Interviewer: The target is a PEP-utilizing enzyme from Protofrankia, possibly just one domain of it, and the binder is a nanobody. Which surface of the target does the nanobody cover at the start?
Target sequence: MTIPGEWKGSPQPSLVTAADPATDPSGERVISGIGVSSGVVEGVARVVTDPAFADVEPDEILVAPTTDPSWSSIMFISAGLVVDIGGALSHAAVVARELGIPCVVNTRTGTRVVRTGDRVRVDGTAGTVEILSSAHGDAEGSDAEEAEIEGAAATR
Starting nanobody: QVKLQESGGGLVQPGGSLRLSCASSVPISSFLAMGWYRQAPGKQRELVAGILLSGRTVYADSVKGRFTISRDDAKNTVFLQMNSLTTEDTAVYYCNARALEEGRIYQYWGQGTQVTVSS

The predicted pose of the binder on its target:
């Protein structure tokens, strides 16, 4: 059972610098797009490319290439939405506003940069998505180095 | 503050019908969305049906054509009409509401009502 919770939607119009590149500056992953439903949420990302085969859990952050009505039930349970393609009048934008969830569209690379299990911060006011931590091993591809990140260690 | 109370659950035979109600302590017109979720033993909670303030409804594929969500703003109540029930519909059903209050989104949950479909 999911516990009722407070969703932090504290929009700050003058928050965060605009126009950060979507590329990988110094190992932190900040992806830019168009903020189309205001608010800020943090959560576990779920990257979905085909809604028919999605295994989305409630209150995850949905990361998708696009949306249409076949995505509506997955969007309904999502705490935030990140979409590669779309504008202010897209299906994703309209439904996200109706649901009151933060939404960033037109990220172009969200489904490629974000991986399922990553913890992300979606700022639908500023139009940014920040990868806070990776669940797929920040390790260097080998199984030999895990469980050593202490403090704010940067990973690729 | 916001309280949601489900009712209408119970035991029913396969093929039968039930109507669940979710009464709210505040006007439901103040919510952006309301919905019904269910959780069967050993399973994760899943969306059954939702209704947005705009009137848009959504349904899980497993209940489309059998269940209907509706709202009565005058009674501050959301309903789930469940027809053609099968044993796979056995679960605790929870009401959920999503509210926007001073720039923040809050979710509220009811306590749940048991639905058991059994011959």

Designer: Mostly a greasy patch with an acidic edge. Two helical stretches of the target form its core: one offers Ser72, Ser73, Phe76 and Ile77, the other Val95, Glu98 and Leu99. Nearby loops add Glu57, Pro58, Asp59 and Gly100. On the nanobody, framework residues Tyr37 and Leu47 lie against the first helix, joined by Ala33 of CDR1 and Val58 of CDR2. Leu52 of CDR2 reaches Phe76, Glu98 and Leu99, while Arg56 forms a salt bridge with Glu98. CDR3 covers the loops. Residues are numbered sequentially along each chain, not by an antibody scheme. Everything here, structures and outcomes alike, is a model's prediction and not a laboratory measurement.

Interviewer: Start in CDR3, at Arg104. How would binding to the target shift if the binder took on R104T?

Designer: It would probably strengthen, by a plain margin, so this candidate becomes the incumbent. Arg104 only grazes the target's Gly9 and Ser10, and Thr104 has no steady contact at all. The arginine seems to contribute little here, but the contacts don't show why losing it should help.

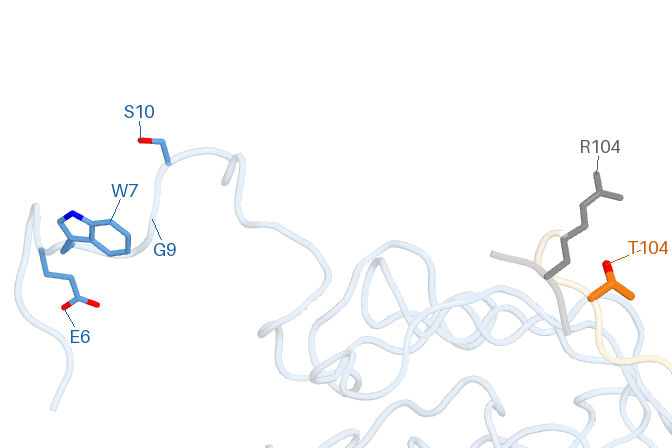
Close-up of R104T, with the old side chain in gray, the new one in orange and the target's Glu6, Trp7, Gly9 and Ser10 in blue. Dashes in these pictures mark polar contacts in a single prediction; the discussion ignores those that don't recur across predictions.

Interviewer: Now CDR2. Does L52W reduce how well the binder holds onto the target?

Designer: Yes, the predicted hold is much reduced, and the incumbent stays. Leu52 sits against the target's Phe76, Glu98 and Leu99. With Trp52 the model can't settle on a trustworthy pose, so its new contacts can't be read. Tryptophan is much bulkier than leucine, and a likely reason is that this version of the interface doesn't accommodate it.

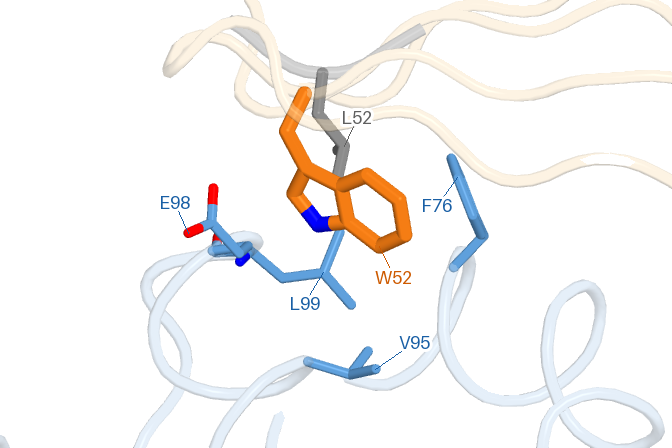
Close-up of L52W, with the target's Phe76, Val95, Glu98 and Leu99.

Interviewer: Back to CDR3. Would the I105N candidate bind the target less well than the incumbent?

Designer: No, it is predicted to bind better, by a plain margin, and it takes over as the incumbent. Ile105 makes only glancing contact with the target's Leu99, Gly100 and Ile101. The side chain of Asn105 hydrogen-bonds to the backbone of Leu99 and Gly100. The pose shifts too, and the binder's Arg98 gains a side-chain hydrogen bond to the backbone of Ser78. The probable advantage is polarity: asparagine can pair with exposed backbone, and isoleucine's side chain cannot.

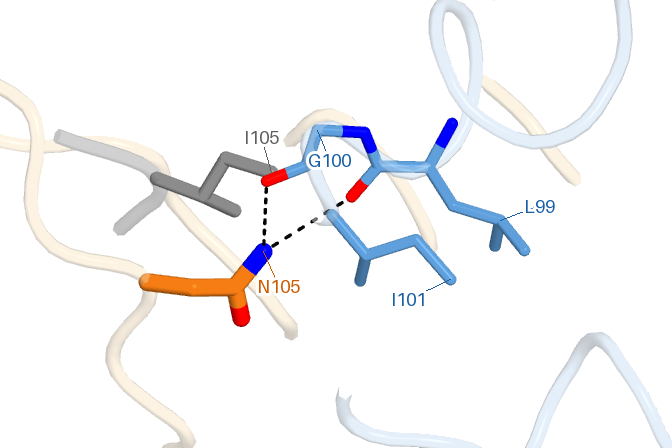
Close-up of I105N, with the target's Leu99, Gly100 and Ile101.

Interviewer: Arg98 is also in CDR3. How would binding shift if the binder took on R98V?

Designer: It would likely weaken, and by a lot, so the incumbent is unchanged. In the incumbent, the Arg98 side chain hydrogen-bonds to the backbone of the target's Phe76 and Ser78. Valine's side chain has no polar group to do that, which may be why no dependable pose emerges.

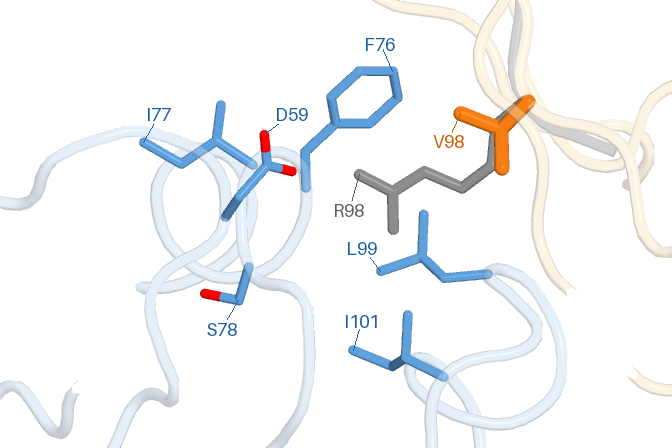
Close-up of R98V, the variant laid onto the earlier design's pose, with the target's Asp59, Phe76, Ile77, Ser78, Leu99 and Ile101.

Interviewer: In CDR2, does S54G reduce the binder's hold on the target?

Designer: Yes, the hold is expected to be plainly reduced, and the candidate is dropped. Ser54 hydrogen-bonds to the target's Glu98. Gly54 has no side chain to offer and keeps no steady contact, while the whole pose moves. Losing that polar partner for an acidic residue is a reasonable explanation.

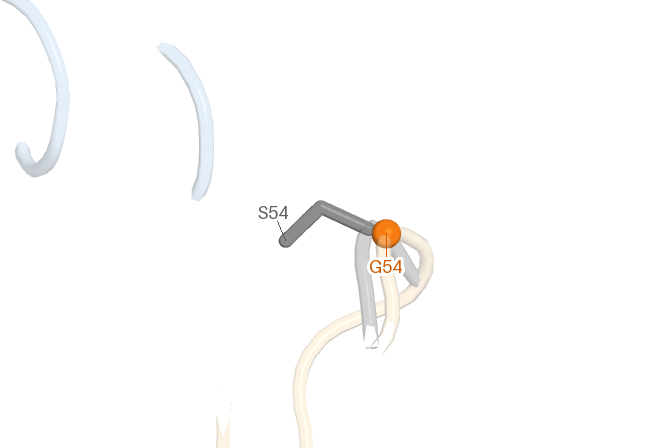
Close-up of S54G, the old binder laid onto the new pose, with no target residue close enough to be drawn.

Interviewer: Return to Arg98. Would the R98P candidate bind less well than the incumbent?

Designer: Yes, far less well, by the model's estimate, so Arg98 stays. Proline, like valine, can't replace the arginine side chain's hydrogen bonds to the backbone of Phe76 and Ser78. Once again the model finds no pose it can trust.

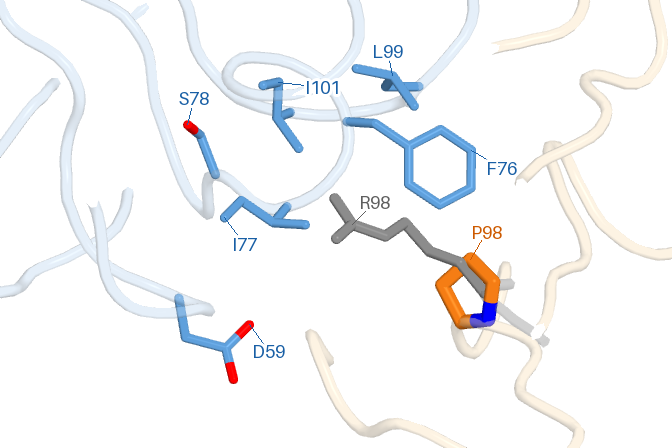
Close-up of R98P, the variant laid onto the earlier design's pose, with the target's Asp59, Phe76, Ile77, Ser78, Leu99 and Ile101.

Interviewer: Gly50 sits in CDR2. How would binding shift with G50R?

Designer: It would probably weaken severely, and the incumbent holds its place. Gly50 just brushes the target's Phe76. Arg50 leaves the model without a reliable pose. The likely problem is size and charge: a long, charged side chain replaces almost nothing, beside a greasy residue.

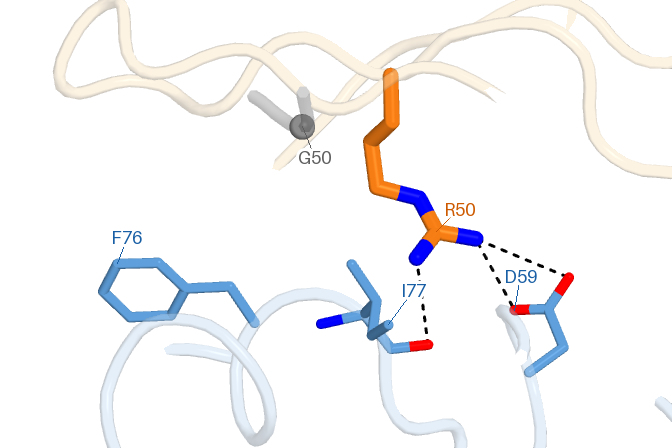
Close-up of G50R, with the target's Asp59, Phe76 and Ile77.

Interviewer: What about a polar replacement at position 98? Does R98Q reduce the hold?

Designer: Yes, a large predicted loss, so this candidate is set aside as well. Glutamine can form hydrogen bonds, yet the pose still can't be resolved with confidence. Polarity alone therefore doesn't seem enough. Valine, proline and glutamine all lack arginine's length and positive charge, and that shared lack may be what matters.

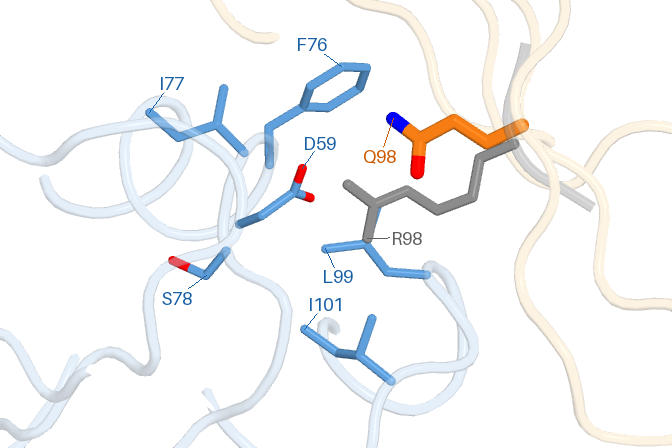
Close-up of R98Q, with the target's Asp59, Phe76, Ile77, Ser78, Leu99 and Ile101.

Interviewer: The incumbent now carries Asn105, which it lacked when L52W was first tried. Would the L52W candidate bind less well than this incumbent?

Designer: No, this time it is predicted to bind better, by a plain margin, and it becomes the incumbent. Trp52 lies against the same target residues as Leu52: Phe76, Glu98 and Leu99. The pose shifts, and Asn105 now also rests against Gly100. A broad aromatic ring plausibly suits this greasy patch. Only I105N separates the two backgrounds, so the value of Trp52 appears to depend on it, though the contacts don't reveal how.

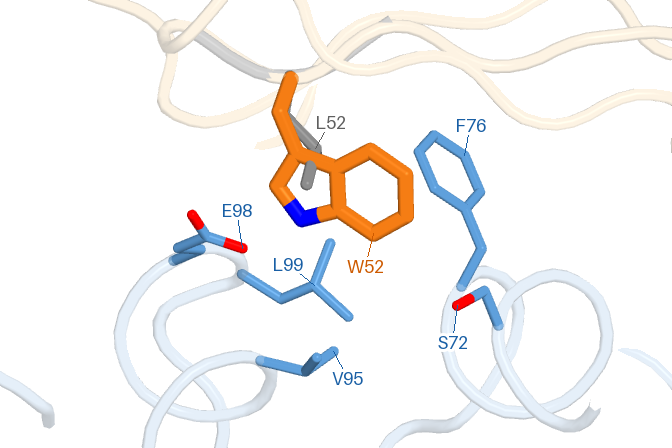
Close-up of L52W, the old binder laid onto the new pose, with the target's Ser72, Phe76, Val95, Glu98 and Leu99.

Interviewer: Next, Tyr59, at the far end of CDR2. How would binding shift with Y59N?

Designer: It would probably not shift, and the substitution isn't carried forward. Tyr59 touches the target's Ser73 only lightly, and Asn59 does the same, even though the pose moves somewhat. A side chain with so little contact probably has little influence.

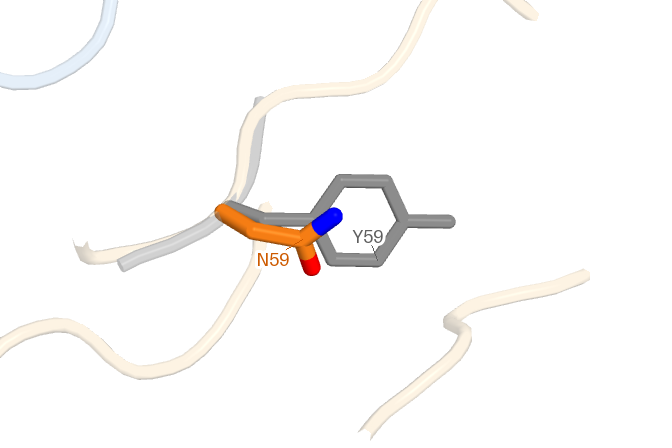
Close-up of Y59N, with no target residue close enough to be drawn.

Interviewer: Arg56 is in CDR2 too. Does R56K, which keeps the positive charge, reduce the hold?

Designer: Yes, and the predicted drop is large, so Arg56 remains. Lys56 still forms the salt bridge with the target's Glu98, and Trp52 even gains a hydrogen bond to that residue. The pose shifts, but the listed contacts don't account for the loss. Positive charge by itself evidently isn't sufficient in the model.

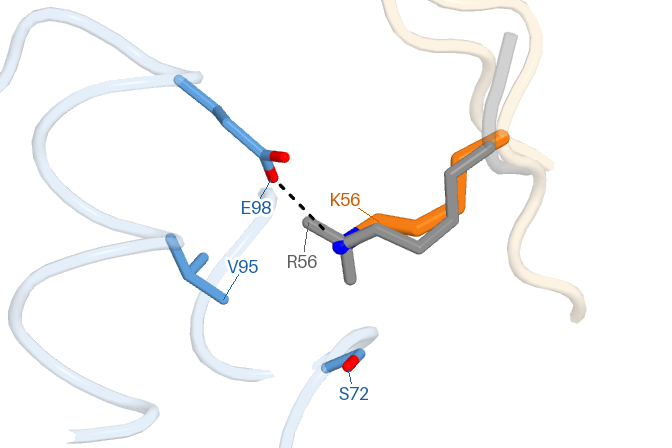
Close-up of R56K, with the target's Ser72, Val95 and Glu98.

Interviewer: And if the charge is reversed? Would the R56D candidate bind less well than the incumbent?

Designer: Yes, much less well, according to the prediction, and the incumbent stands. Asp56 loses the salt bridge and has no steady contact with the target, and the pose shifts. Aspartate and Glu98 are both negative, so repulsion is a likely contributor.

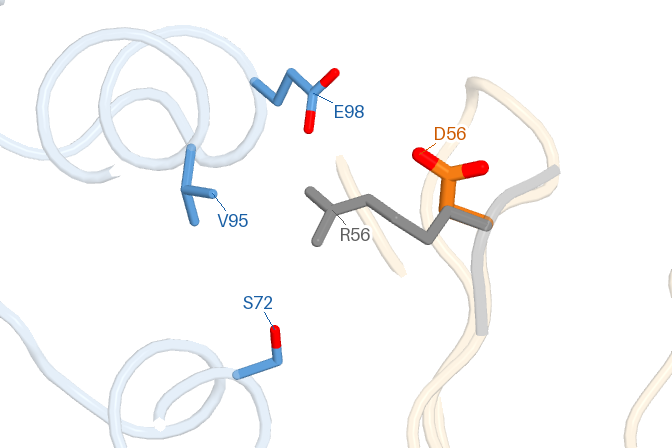
Close-up of R56D, with the target's Ser72, Val95 and Glu98.

Interviewer: Consider Asn105 again. How would binding shift if it became leucine, as N105L?

Designer: It would likely weaken by a wide margin, so Asn105 is kept. Its side chain hydrogen-bonds to the backbone of Leu99 and Gly100 and rests against Gly100. Leucine can't make those hydrogen bonds, and no credible pose appears. That agrees with the earlier comparison, where asparagine outdid isoleucine, another greasy residue.

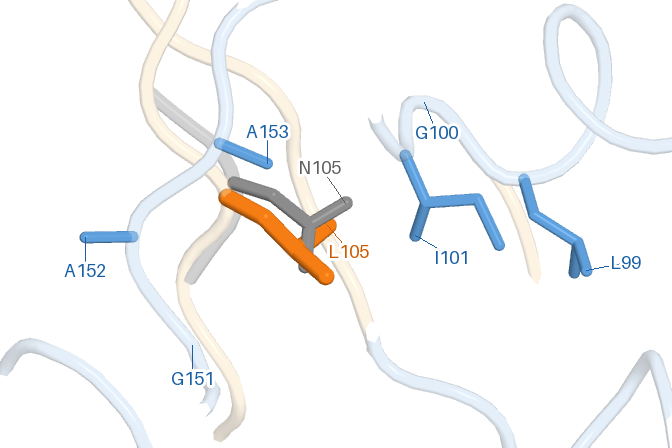
Close-up of N105L, the variant laid onto the earlier design's pose, with the target's Leu99, Gly100, Ile101, Gly151, Ala152 and Ala153.

Interviewer: Leu100 is nearby in CDR3. Does L100R reduce the hold?

Designer: Yes, the hold is predicted to fall sharply, and the candidate goes no further. Leu100 only skims the target's Gly100. Arg100 gains more: side-chain hydrogen bonds to the backbone of Ser38 and Gly100, plus packing against Gly100. The binder's Gln44 also picks up a hydrogen bond to Glu57. But the pose shifts, and Asn105 loses its hydrogen bond to Leu99 and its packing on Gly100. The new contacts probably don't repay that disruption.

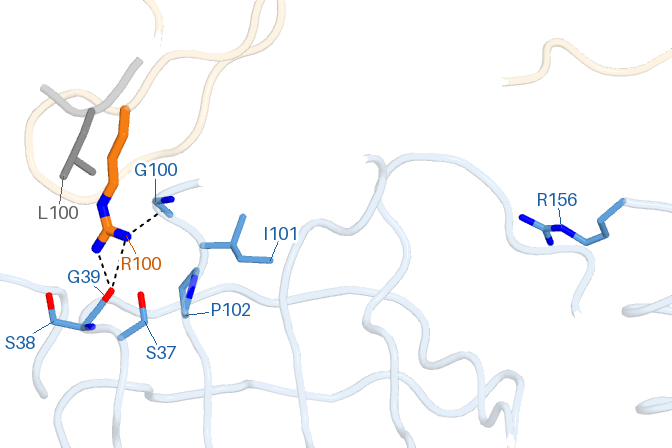
Close-up of L100R, with the target's Ser37, Ser38, Gly39, Gly100, Ile101, Pro102 and Arg156.

Interviewer: Over to CDR1. Would the L32D candidate bind less well than the incumbent?

Designer: Yes, far less well, in the model's view, so Leu32 stays. It sits against the target's Leu99, one greasy side chain on another. Aspartate puts a negative charge there, a probable mismatch, and the model offers no pose worth trusting.

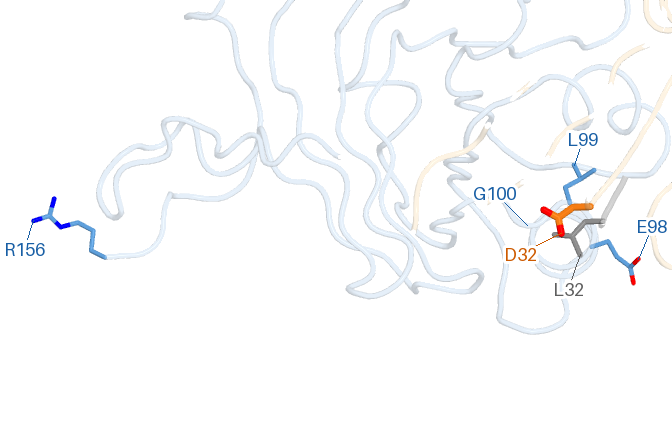
Close-up of L32D, with the target's Glu98, Leu99, Gly100 and Arg156.

Interviewer: Tyr106 follows Asn105 in CDR3. How would binding shift with Y106V?

Designer: It would probably strengthen, by a plain margin, and this candidate becomes the incumbent. Neither Tyr106 nor Val106 has a steady contact with the target. The pose shifts, but the contacts don't explain the gain.

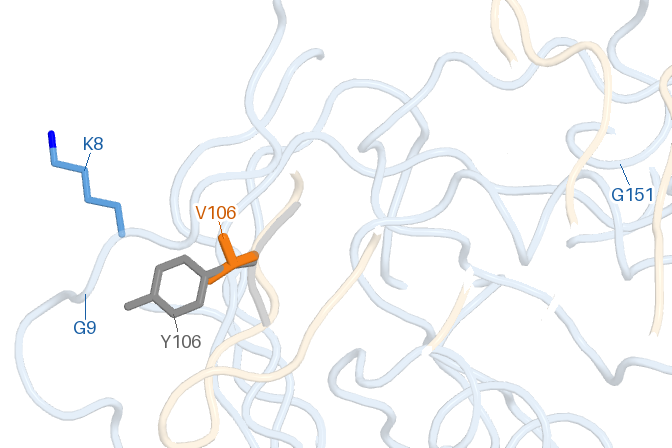
Close-up of Y106V, with the target's Lys8, Gly9 and Gly151.

Interviewer: Which design is the overall best, then, and how does it compare with the start?

Designer: It is the one carrying R104T/I105N/L52W/Y106V, predicted to be far better than the starting nanobody, with a pose the model is confident in.
Final nanobody: QVKLQESGGGLVQPGGSLRLSCASSVPISSFLAMGWYRQAPGKQRELVAGIWLSGRTVYADSVKGRFTISRDDAKNTVFLQMNSLTTEDTAVYYCNARALEEGTNVQYWGQGTQVTVSS

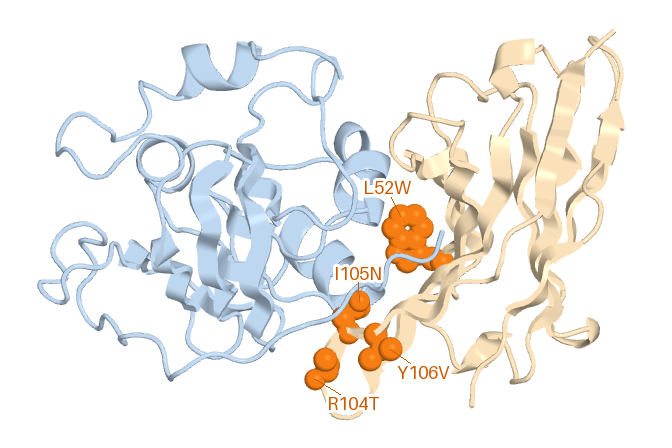
The whole final complex, with the target in pale blue, the binder in pale orange and the side chains that differ from the start as orange spheres.

Interviewer: What does this target want from a binder?

Designer: The predictions favor a greasy center with precise polar contacts around it. Against Phe76 and Leu99, they favor a large aromatic at position 52, but only once Asn105 is present. Leu47, Val58, Ala33 and Tyr37 also line the greasy patch, though none of them is tested. Position 32 favors leucine over a negative charge, and position 50 favors glycine over a bulky, charged residue.

At the acidic edge, Arg56 pairs with Glu98, and neither lysine nor aspartate replaces it. Ser54 is favored over glycine, although its hydrogen bond to Glu98 isn't among the final design's listed contacts. In CDR3, position 98 wants arginine, whose side chain reaches the backbone of Phe76 and Ser78, and position 105 wants asparagine to pair with the backbone of Leu99 and Gly100. Greasy side chains at 105 are best avoided, as is arginine at 100, which comes with the loss of some of Asn105's contacts.

Away from steady contact, threonine at 104 and valine at 106 are favored for reasons the contacts leave open, while position 59 tolerates asparagine. So a new contact isn't proof of a better binder: L100R gains several and is still predicted to fare far worse.